# Substitutions in an antibody Fv against a Nonomuraea helix-turn-helix protein

The starting design was an antibody Fv modelled against a helix-turn-helix domain-containing protein from Nonomuraea. All structures and effects described here came from computation, and none from experiment.

Target sequence: MKSSPKVDGRQQQDDHLPLLLTIPQVAKELGLKSRDAVYDRIRSGQLRAVDVAGPGSTRTLLRVPADSLRDYIRACPEVHNP

Starting design: VH: QVQLQESGPGLVKPSETLSLTCTVSGGSSSIGNYDWGWIRQPPGKGLEWIGSILLSRFPLYNPSLKSRVTISVDTSKNQFSLKMNSMTAADTAVYYCARDDNPMEDGDDGKFYVYLDYWGQGTLVTVSS VL: QSALTQPPSVSGAPGQRVAISCTGSSALIEGGSGVHWYQQLPRTAPKLLIYGNSKRPSGVPDRFSGSQSGTSASLVITGLQPEDEADYFCQSFDDNYELLVFGTGTKVTVL

In silico complex, binder last:
């Protein structure tokens, strides 16, 4: 009777990402060489960014949702025949 | 060998807009390949970062100034500019432009250093009636 | 909230050692953006002195050194010279707010 329950098919590849990432965290996770590479992808719309500061705040708290990283990877072209 | 030079009016009336330009020259100094910042220093006081414009053209602004600051680039003239609205006497300062060309330091895992390696000589802007 | 604190002044005789502290939040001092130092001689623009906590640009004498431990960074000047009389600023970048922060500044006086 006792085996480890398998309750869903999702495994832990992305489960340890914070829900919201800072710019240098995004660069590290995507293997990008600079903050500018992350900002370039935000400006082009390839990565989504949100401001998580409260209403009425004059300060921006810029974050990238983990789902944006997942969608970005999914949208990357697959390389064949290297 | 990279040289930065600020230019613009030294006197601005209260409530008017400051407009400064930084001209980049010397070396391999294409403005489109680097990040660029504006910093100010009230007389006898410390340094305050105003904002930067990144290689991606993404602007970063000091939140305390963001509502009245715009930084822009003109690659054809190798210049970047600062506009600051609604000037008051508290905005009297020496204004510096500066370059940041080190997005990631070699040999340091996960380190994305942010610092200013070349500075202009500064221009005093006085806000007075 | 984002602040880097330095002593207002330090002094030493020629040949002596002086140290300048720079303290702040973990995000500023221990973060991946590093702590950097600038020398501002009288009536001149700041000049990069130390970057990446401890690295010297070409042309900066090795009597200037930087270090970081915990939530404190330090600039040390050994063999103090009269021309070292200047203001010194630390600087970091707060990755939480995309905010470039300068320290409060330290005047070094050579006695």
């Amino acid at each position: 009777m006792k085996s480890s329950p398998k309750v869903d098919g999702r495994q832990q590849q992305d489960d340890h990402l914070p829900l919201l990432l800072t710019i240098p965290q995004v660069a590290k996770e995507l293997g990008l060489k600079s903050r500018d590479a992350v900002y370039d992808r935000i400006r082009s719309g390839q990565l989504r960014a949100v401001d998580v500061a409260g209403p009425g705040s004059t300060r921006t708290l810029l974050r990238v949702p983990a789902d944006s990283l997942r969608d970005y990877i999914r949208a990357c072209p697959e390389v064949h025949n290297p | 060998q990279v040289q930065l030079q600020e230019s613009g009016p030294g006197l601005v009336k209260p409530s008017e807009t400051l407009s400064l330009t930084c001209t980049v020259s010397g070396g391999s100094s294409s403005i489109g390949n680097y990040d660029w910042g504006w910093i100010r220093q009230p007389p006898g006081k410390g340094l305050e970062w105003i904002g930067s414009i990144l290689l991606s053209r993404f602007p970063l602004y000091n939140p305390s100034l963001k509502s009245r600051v715009t930084i822009s680039v003109d690659t054809s003239k190798n210049q970047f500019s600062l506009k600051m609205n609604s000037m008051t006497a508290a905005d009297t300062a020496v204004y510096y432009c500066a370059r940041d060309d080190n997005p990631m330091e070699d040999g340091d895992d996960g380190k994305f250093y942010v610092y200013l390696d070349y500075w202009g000589q500064g221009t005093l802007v006085t806000v007075s009636s | 909230q984002s602040a880097l604190t330095q002593p207002p002044s330090v002094s030493g005789a020629p040949g002596q050692r002086v140290a300048i502290s720079c303290t702040g939040s973990s995000a500023l001092i221990e973060g991946g953006s590093g702590v950097h130092w600038y020398q501002q001689l009288p009536r001149t623009a700041p000049k990069l002195l130390i970057y990446g906590n401890s690295k010297r640009p070409s042309g900066v004498p090795d009597r200037f050194s930087g270090s970081q431990s915990g939530t404190s960074a330090s600039l040390v000047i050994t063999g103090l010279q009269p021309e070292d009389e200047a203001d010194y600023f630390c600087q970091s970048f707060d990755d939480n707010y995309e905010l470039l922060v300068f320290g409060t500044g330290t005047k070094v006086t050579v006695l």

HC and LC mark the antibody's heavy and light chains, and residues are numbered sequentially along each chain, without an antibody numbering scheme.

In the starting model, HC L54, S56, F58 and L60 of CDR-H2 gathered around target Y39. HC F112 of CDR-H3 lay across target P24, A27 and K33 to R35. Target R35 also met HC V114 and LC S33, F93 and D95, while CDR-L3 reached toward target R59, L61 and R63. Each mutant was built from, and compared with, the best design so far, called the parent.

## The loops facing target R35, R43 and R63

The first mutant combined HC D35Y with LC Y97F. HC D35, in CDR-H1, sat near the like charge of target D36, and LC Y97, in CDR-L3, rested against target R59 and L61. Predicted affinity was lower, and the complex could not be placed reliably. Any relief from charge repulsion may have been outweighed by the bulk of tyrosine, but the two substitutions could not be separated.

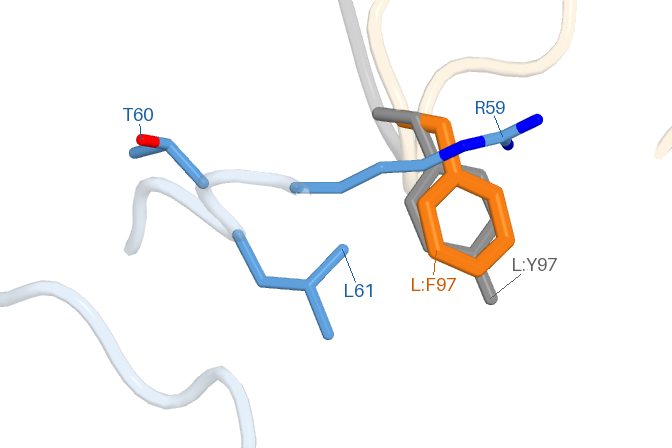
LC Y97F beside target R59, T60 and L61, with the old side chain in gray, the new one in orange and target residues in blue. Only one of the repeated predictions is pictured each time, with dashes for its possible hydrogen bonds; the description keeps to bonds found in a majority of the models.

HC F112L/LC N96D altered the phenylalanine spanning target P24 to R35 and a CDR-L3 asparagine with a backbone hydrogen bond to target R63. The predicted effect was positive, and this mutant became the parent. The leucine kept target P24, S34 and R35, while the aspartate added a salt bridge to R63. LC E98 also settled against target Y39 and L62, although LC S33 lost its hydrogen bond to R35. The new charge pair plausibly helped, though its share was unknown.

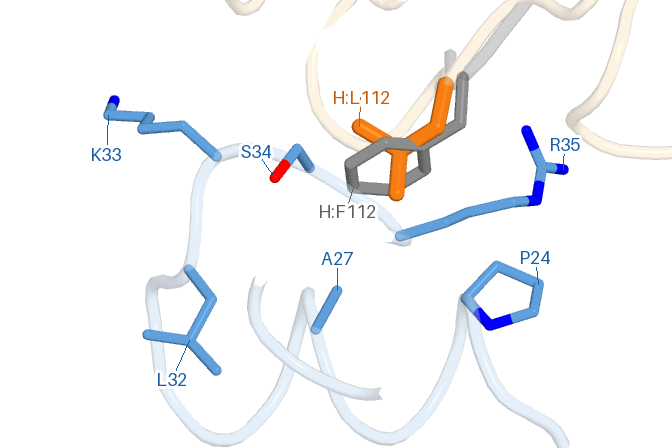
HC F112L with target P24, A27 and L32 to R35.

In HC R57E/M104R, the CDR-H2 arginine had made a backbone hydrogen bond to target R43, and the CDR-H3 methionine had leaned on target K33. Predicted affinity rose, and both substitutions were carried forward. HC E57 formed a salt bridge with R43, and HC L55 gained packing and a backbone hydrogen bond there. HC R104 only grazed the target, so swapping a like charge for an opposite one at HC 57 seemed the likelier cause.

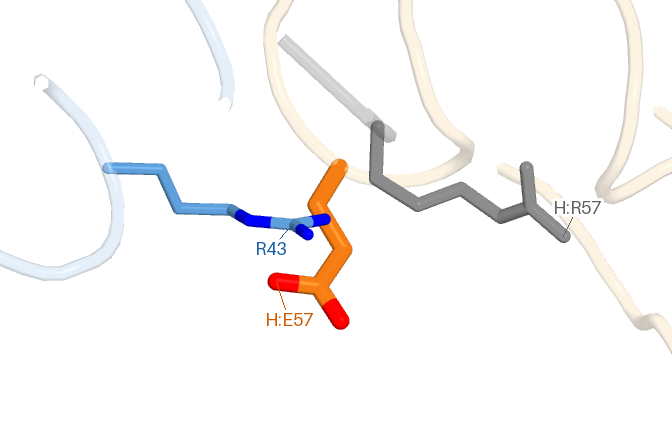
HC R57E next to target R43.

## The light chain near target P24 and the CDR-H2 patch

LC D95Y replaced a CDR-L3 aspartate that touched target P24 and formed a salt bridge with R35. The predicted effect was strongly negative. The tyrosine lay against target I23, P24 and R35, and HC D35 picked up a salt bridge to R35. These contacts did not explain the loss, though a large ring with a polar tip may have fitted poorly.

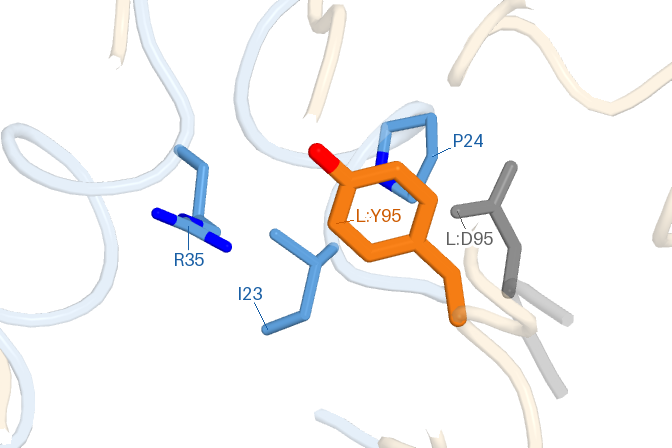
LC D95Y among target I23, P24 and R35.

LC G32P/S33R changed two CDR-L1 residues that only brushed target R35. Predicted affinity fell sharply, with no dependable binding pose. Proline could have distorted the loop, and the added arginine could have repelled R35.

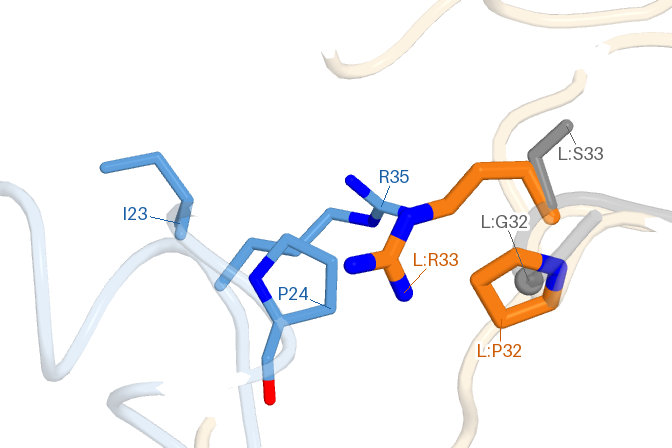
LC G32P/S33R laid onto the parent's pose, near target I23, P24 and R35.

HC L55H/LC D95E followed. The CDR-H2 leucine nestled among target D36, Y39, D40 and R43, and the aspartate still paired with R35. This mutant had much lower predicted affinity, and its placement was uncertain. Histidine is more polar and differently shaped than leucine, and glutamate holds its charge farther out, so either might have upset the fit.

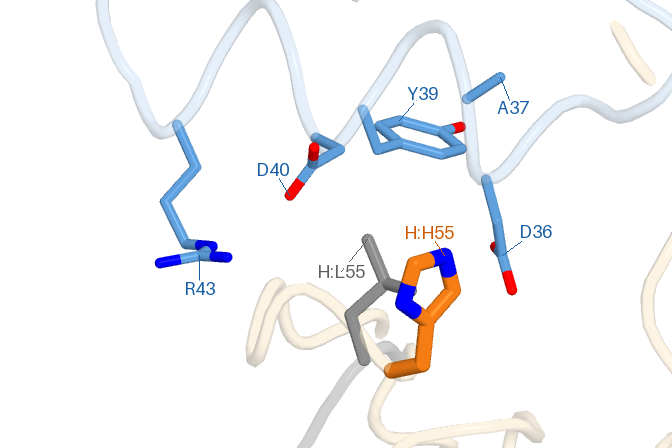
HC L55H with target D36, A37, Y39, D40 and R43.

HC F58W was combined with LC F93Y/L99F. HC F58 lay on target Y39, while the two CDR-L3 residues lightly touched target R35 and R59, respectively. The predicted effect was negative. The tryptophan extended to target R43 and L62, LC Y93 hydrogen-bonded to R35, and LC F99 made no lasting contact. Larger rings reached more of the target without improving the prediction, for reasons the contacts did not reveal.

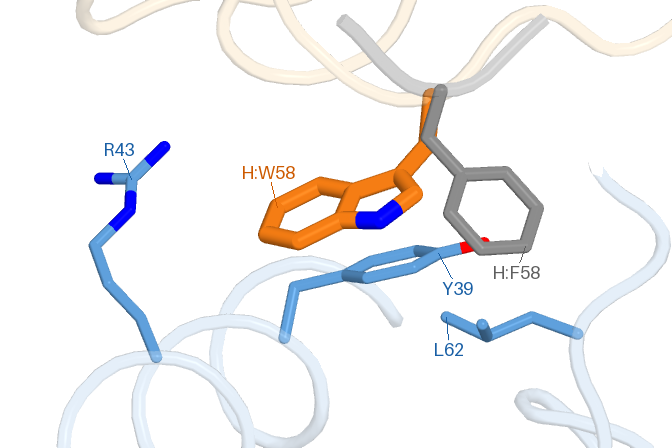
HC F58W with target Y39, R43 and L62, the parent laid onto the mutant's pose.

HC E57R/LC Y97L restored the original arginine in place of the glutamate paired with target R43, and exchanged the tyrosine lying on target R59 and L61. Predicted affinity was far lower, and no reliable pose emerged. Losing the charge pair probably contributed, but the starting design had docked with this arginine, so the LC substitution may also have mattered.

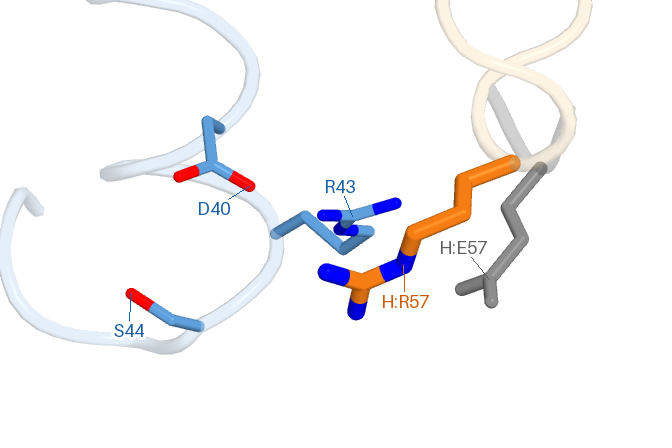
HC E57R laid onto the parent's pose, near target D40, R43 and S44.

HC F58L/LC D95F removed the ring on target Y39 and the aspartate beside target P24 and R35. Predicted affinity was essentially unchanged, and the parent was kept. The leucine still met Y39, and the phenylalanine covered target I23, P24 and R35. HC D35 paired with R35, while HC L55 lost its hydrogen bond to R43. Gains and losses may have cancelled, but the LC D95 salt bridge appeared dispensable.

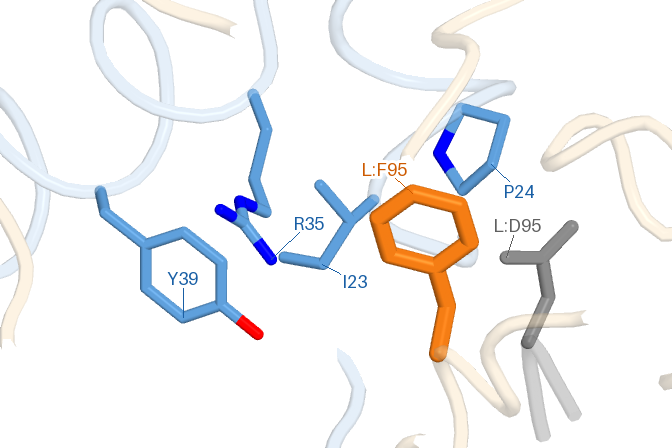
LC D95F with target I23, P24, R35 and Y39.

LC D95L altered the same aspartate, with its P24 contact and R35 salt bridge, on its own. Predicted affinity was higher, making this the new parent. The leucine stayed on target P24 and gained a backbone hydrogen bond to T22. Elsewhere, HC F58 reached target R43, framework HC V69 bonded to R59 and HC E105 bonded to K33, while HC L112 left R35. A nonpolar side chain smaller than the rings probably suited the proline surface and let the Fv settle differently.

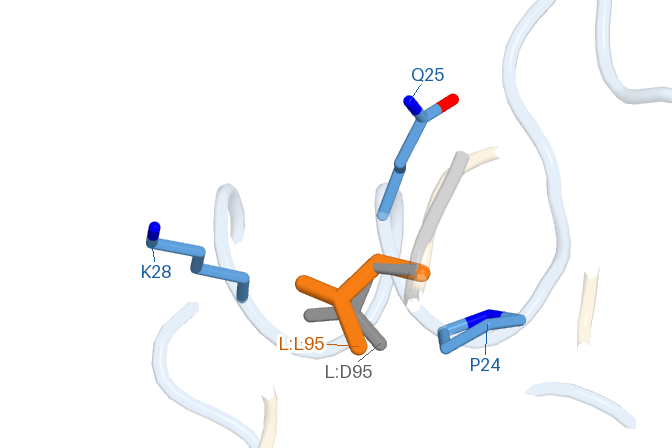
LC D95L with target P24, Q25 and K28, the parent laid onto the mutant's pose.

## CDR-H3 and its neighbours along target K28 to D36

HC D106S/G110S changed a CDR-H3 aspartate salt-bridged to target K33 and a glycine skimming target G31 and K33. The predicted effect was negative. Both serines made only marginal contact. Loss of the charge pair was a likely cause, although replacing the flexible glycine could also have strained the loop.

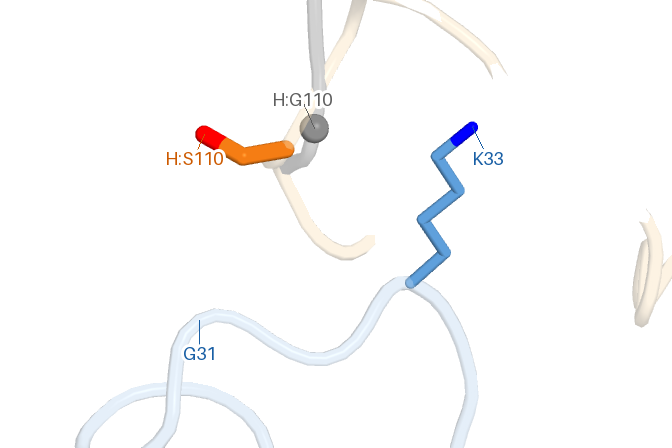
HC G110S near target G31 and K33.

HC P103I/V114I was paired with LC Y97F. HC P103 rested on target K33 and S34, and HC V114 on R35, while LC Y97 by then had no persistent target contact. The mutant had higher predicted affinity and replaced the parent. HC I114 stayed on R35 and HC L112 gained target A27, but HC E105 lost its bond to K33. Neither HC I103 nor LC F97 held a steady contact. Better filling beside R35 or a change in loop shape might have explained the gain. LC Y97F, part of the first mutant too, was at least tolerated in this setting.

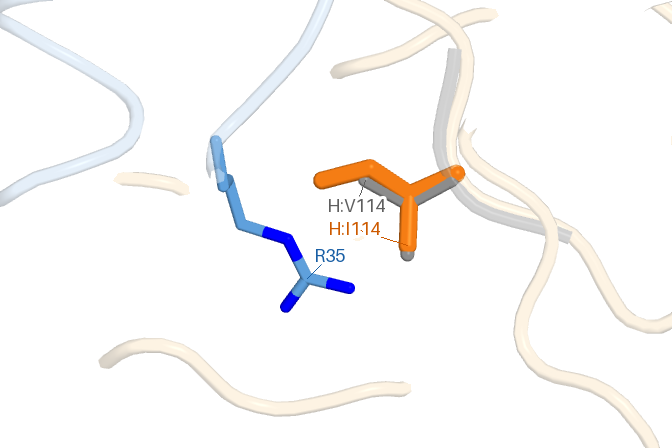
HC V114I against target R35.

HC L54V/LC G31D involved a CDR-H2 leucine spanning target R35 and Y39 and a CDR-L1 glycine with a backbone hydrogen bond to target K28. Predicted affinity dropped. The valine retained only Y39, and the aspartate kept the backbone bond without forming a salt bridge. The shorter HC side chain may have left a gap beside R35, though it was not tested alone.

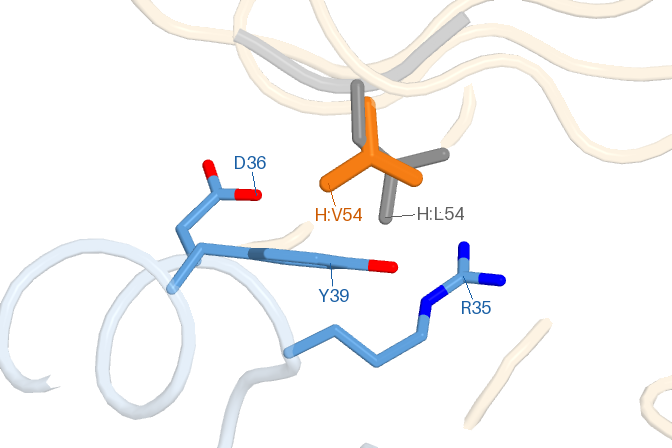
HC L54V with target R35, D36 and Y39.

HC G110L added a side chain where the CDR-H3 glycine passed close to target G31, L32 and K33. The predicted effect was large and negative. The leucine only grazed target K28. HC R104 moved onto target K33, and HC D108 lost its packing and salt bridge there. This suggested that the loop needed glycine's small size or flexibility to keep its arrangement around K33.

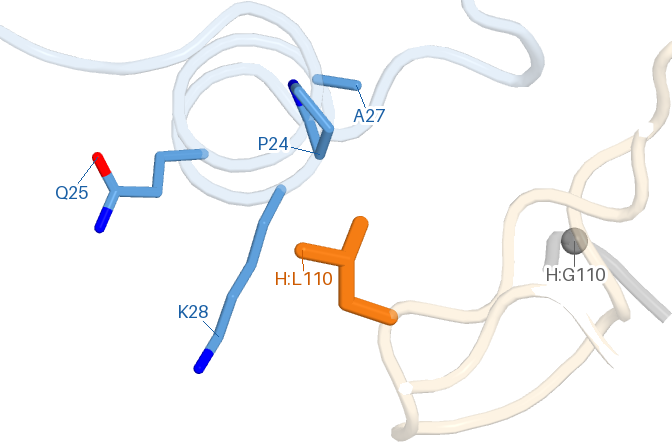
HC G110L with target P24, Q25, A27 and K28, the parent laid onto the mutant's pose.

## Heavy-chain contacts from target K33 to R43

In the parent of HC L55G/R104F/D108E, the leucine lay against target D36 and R43, the arginine barely reached target K33, and the aspartate formed a salt bridge with K33. Predicted affinity was much lower, and the model gave no trustworthy pose. Glycine would have removed the leucine's packing and glutamate could have misplaced the charge, but no single cause was established.

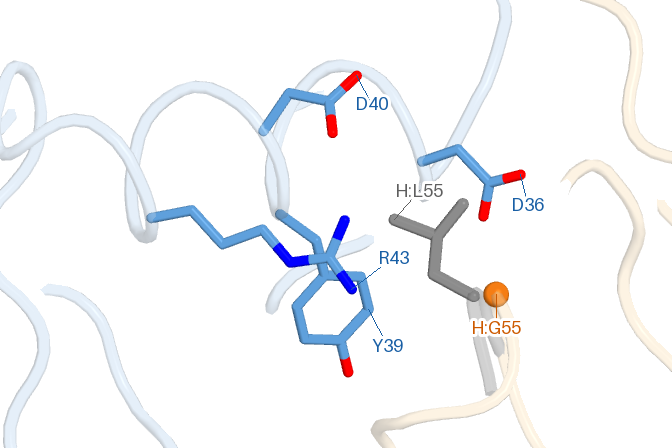
HC L55G laid onto the parent's pose, near target D36, Y39, D40 and R43.

HC D35Y/D100N/N102L replaced the aspartate near target D36, a CDR-H3 aspartate salt-bridged to target R35, and an asparagine that touched target S34 and hydrogen-bonded to D36. The predicted effect was strongly negative, leaving the pose unresolved. Neutralizing HC D100 and making HC N102 nonpolar probably deprived the target's charged residues of partners. The tyrosine's bulk may have added to the cost.

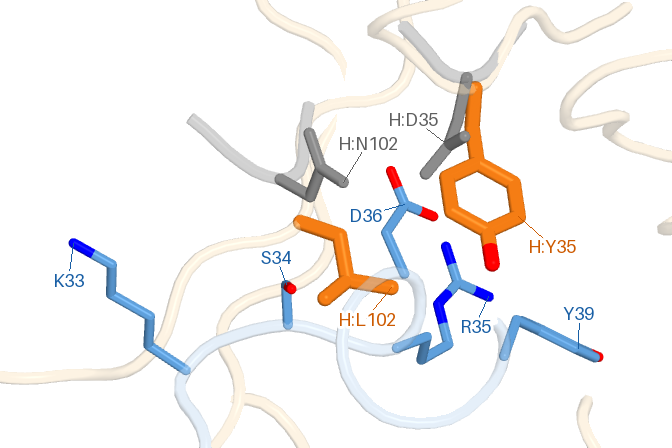
HC N102L and D35Y laid onto the parent's pose, near target K33 to D36 and Y39.

HC E57D/I114R shortened the acid paired with target R43 and put an arginine in place of the isoleucine on target R35. Predicted affinity fell steeply, again without a reliable pose. The new arginine probably repelled R35, and the shorter acid may have struggled to reach R43.

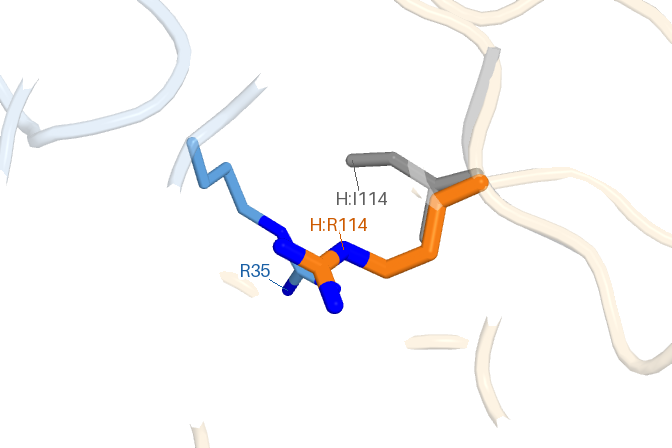
HC I114R laid onto the parent's pose, beside target R35.

## The resulting interface

The best design carried HC R57E/P103I/M104R/F112L/V114I and LC D95L/N96D/Y97F. Its predicted affinity was far higher than that of the starting design, and its interface was modelled with moderate confidence.

Final design: VH: QVQLQESGPGLVKPSETLSLTCTVSGGSSSIGNYDWGWIRQPPGKGLEWIGSILLSEFPLYNPSLKSRVTISVDTSKNQFSLKMNSMTAADTAVYYCARDDNIREDGDDGKLYIYLDYWGQGTLVTVSS VL: QSALTQPPSVSGAPGQRVAISCTGSSALIEGGSGVHWYQQLPRTAPKLLIYGNSKRPSGVPDRFSGSQSGTSASLVITGLQPEDEADYFCQSFDLDFELLVFGTGTKVTVL

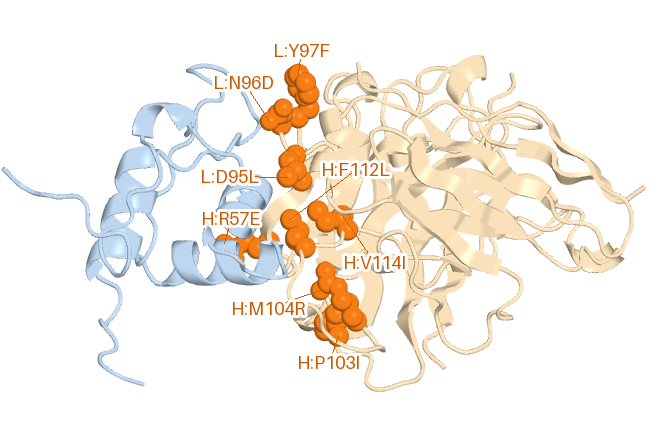
The final complex, with the target in pale blue, the Fv in pale orange and the side chains that differ from the start as orange spheres.

The predictions favored acids facing the target's basic residues: HC E57 at R43, HC D100 at R35, HC D108 at K33 and LC E98 at R63. LC D96, which first paired with R63, ended up hydrogen-bonded to target Q25. HC N102 supplied a neutral polar partner for target D36.

Between these polar contacts, they favored medium-sized nonpolar side chains: LC L95 and HC L112 on target P24, HC I114 and L54 on R35, and HC L55 against D36 and R43, with HC F58 covering Y39. Single substitutions gave the clearest evidence, favoring leucine over aspartate or tyrosine at LC 95, and glycine over leucine at HC 110.

The remaining cautions rested on combined substitutions. The predictions argued against adding arginine near target R35 or R43, removing acids that paired with K33 or with R35 from CDR-H3, replacing HC L55, putting tyrosine at HC 35, and enlarging rings merely to reach more of the target.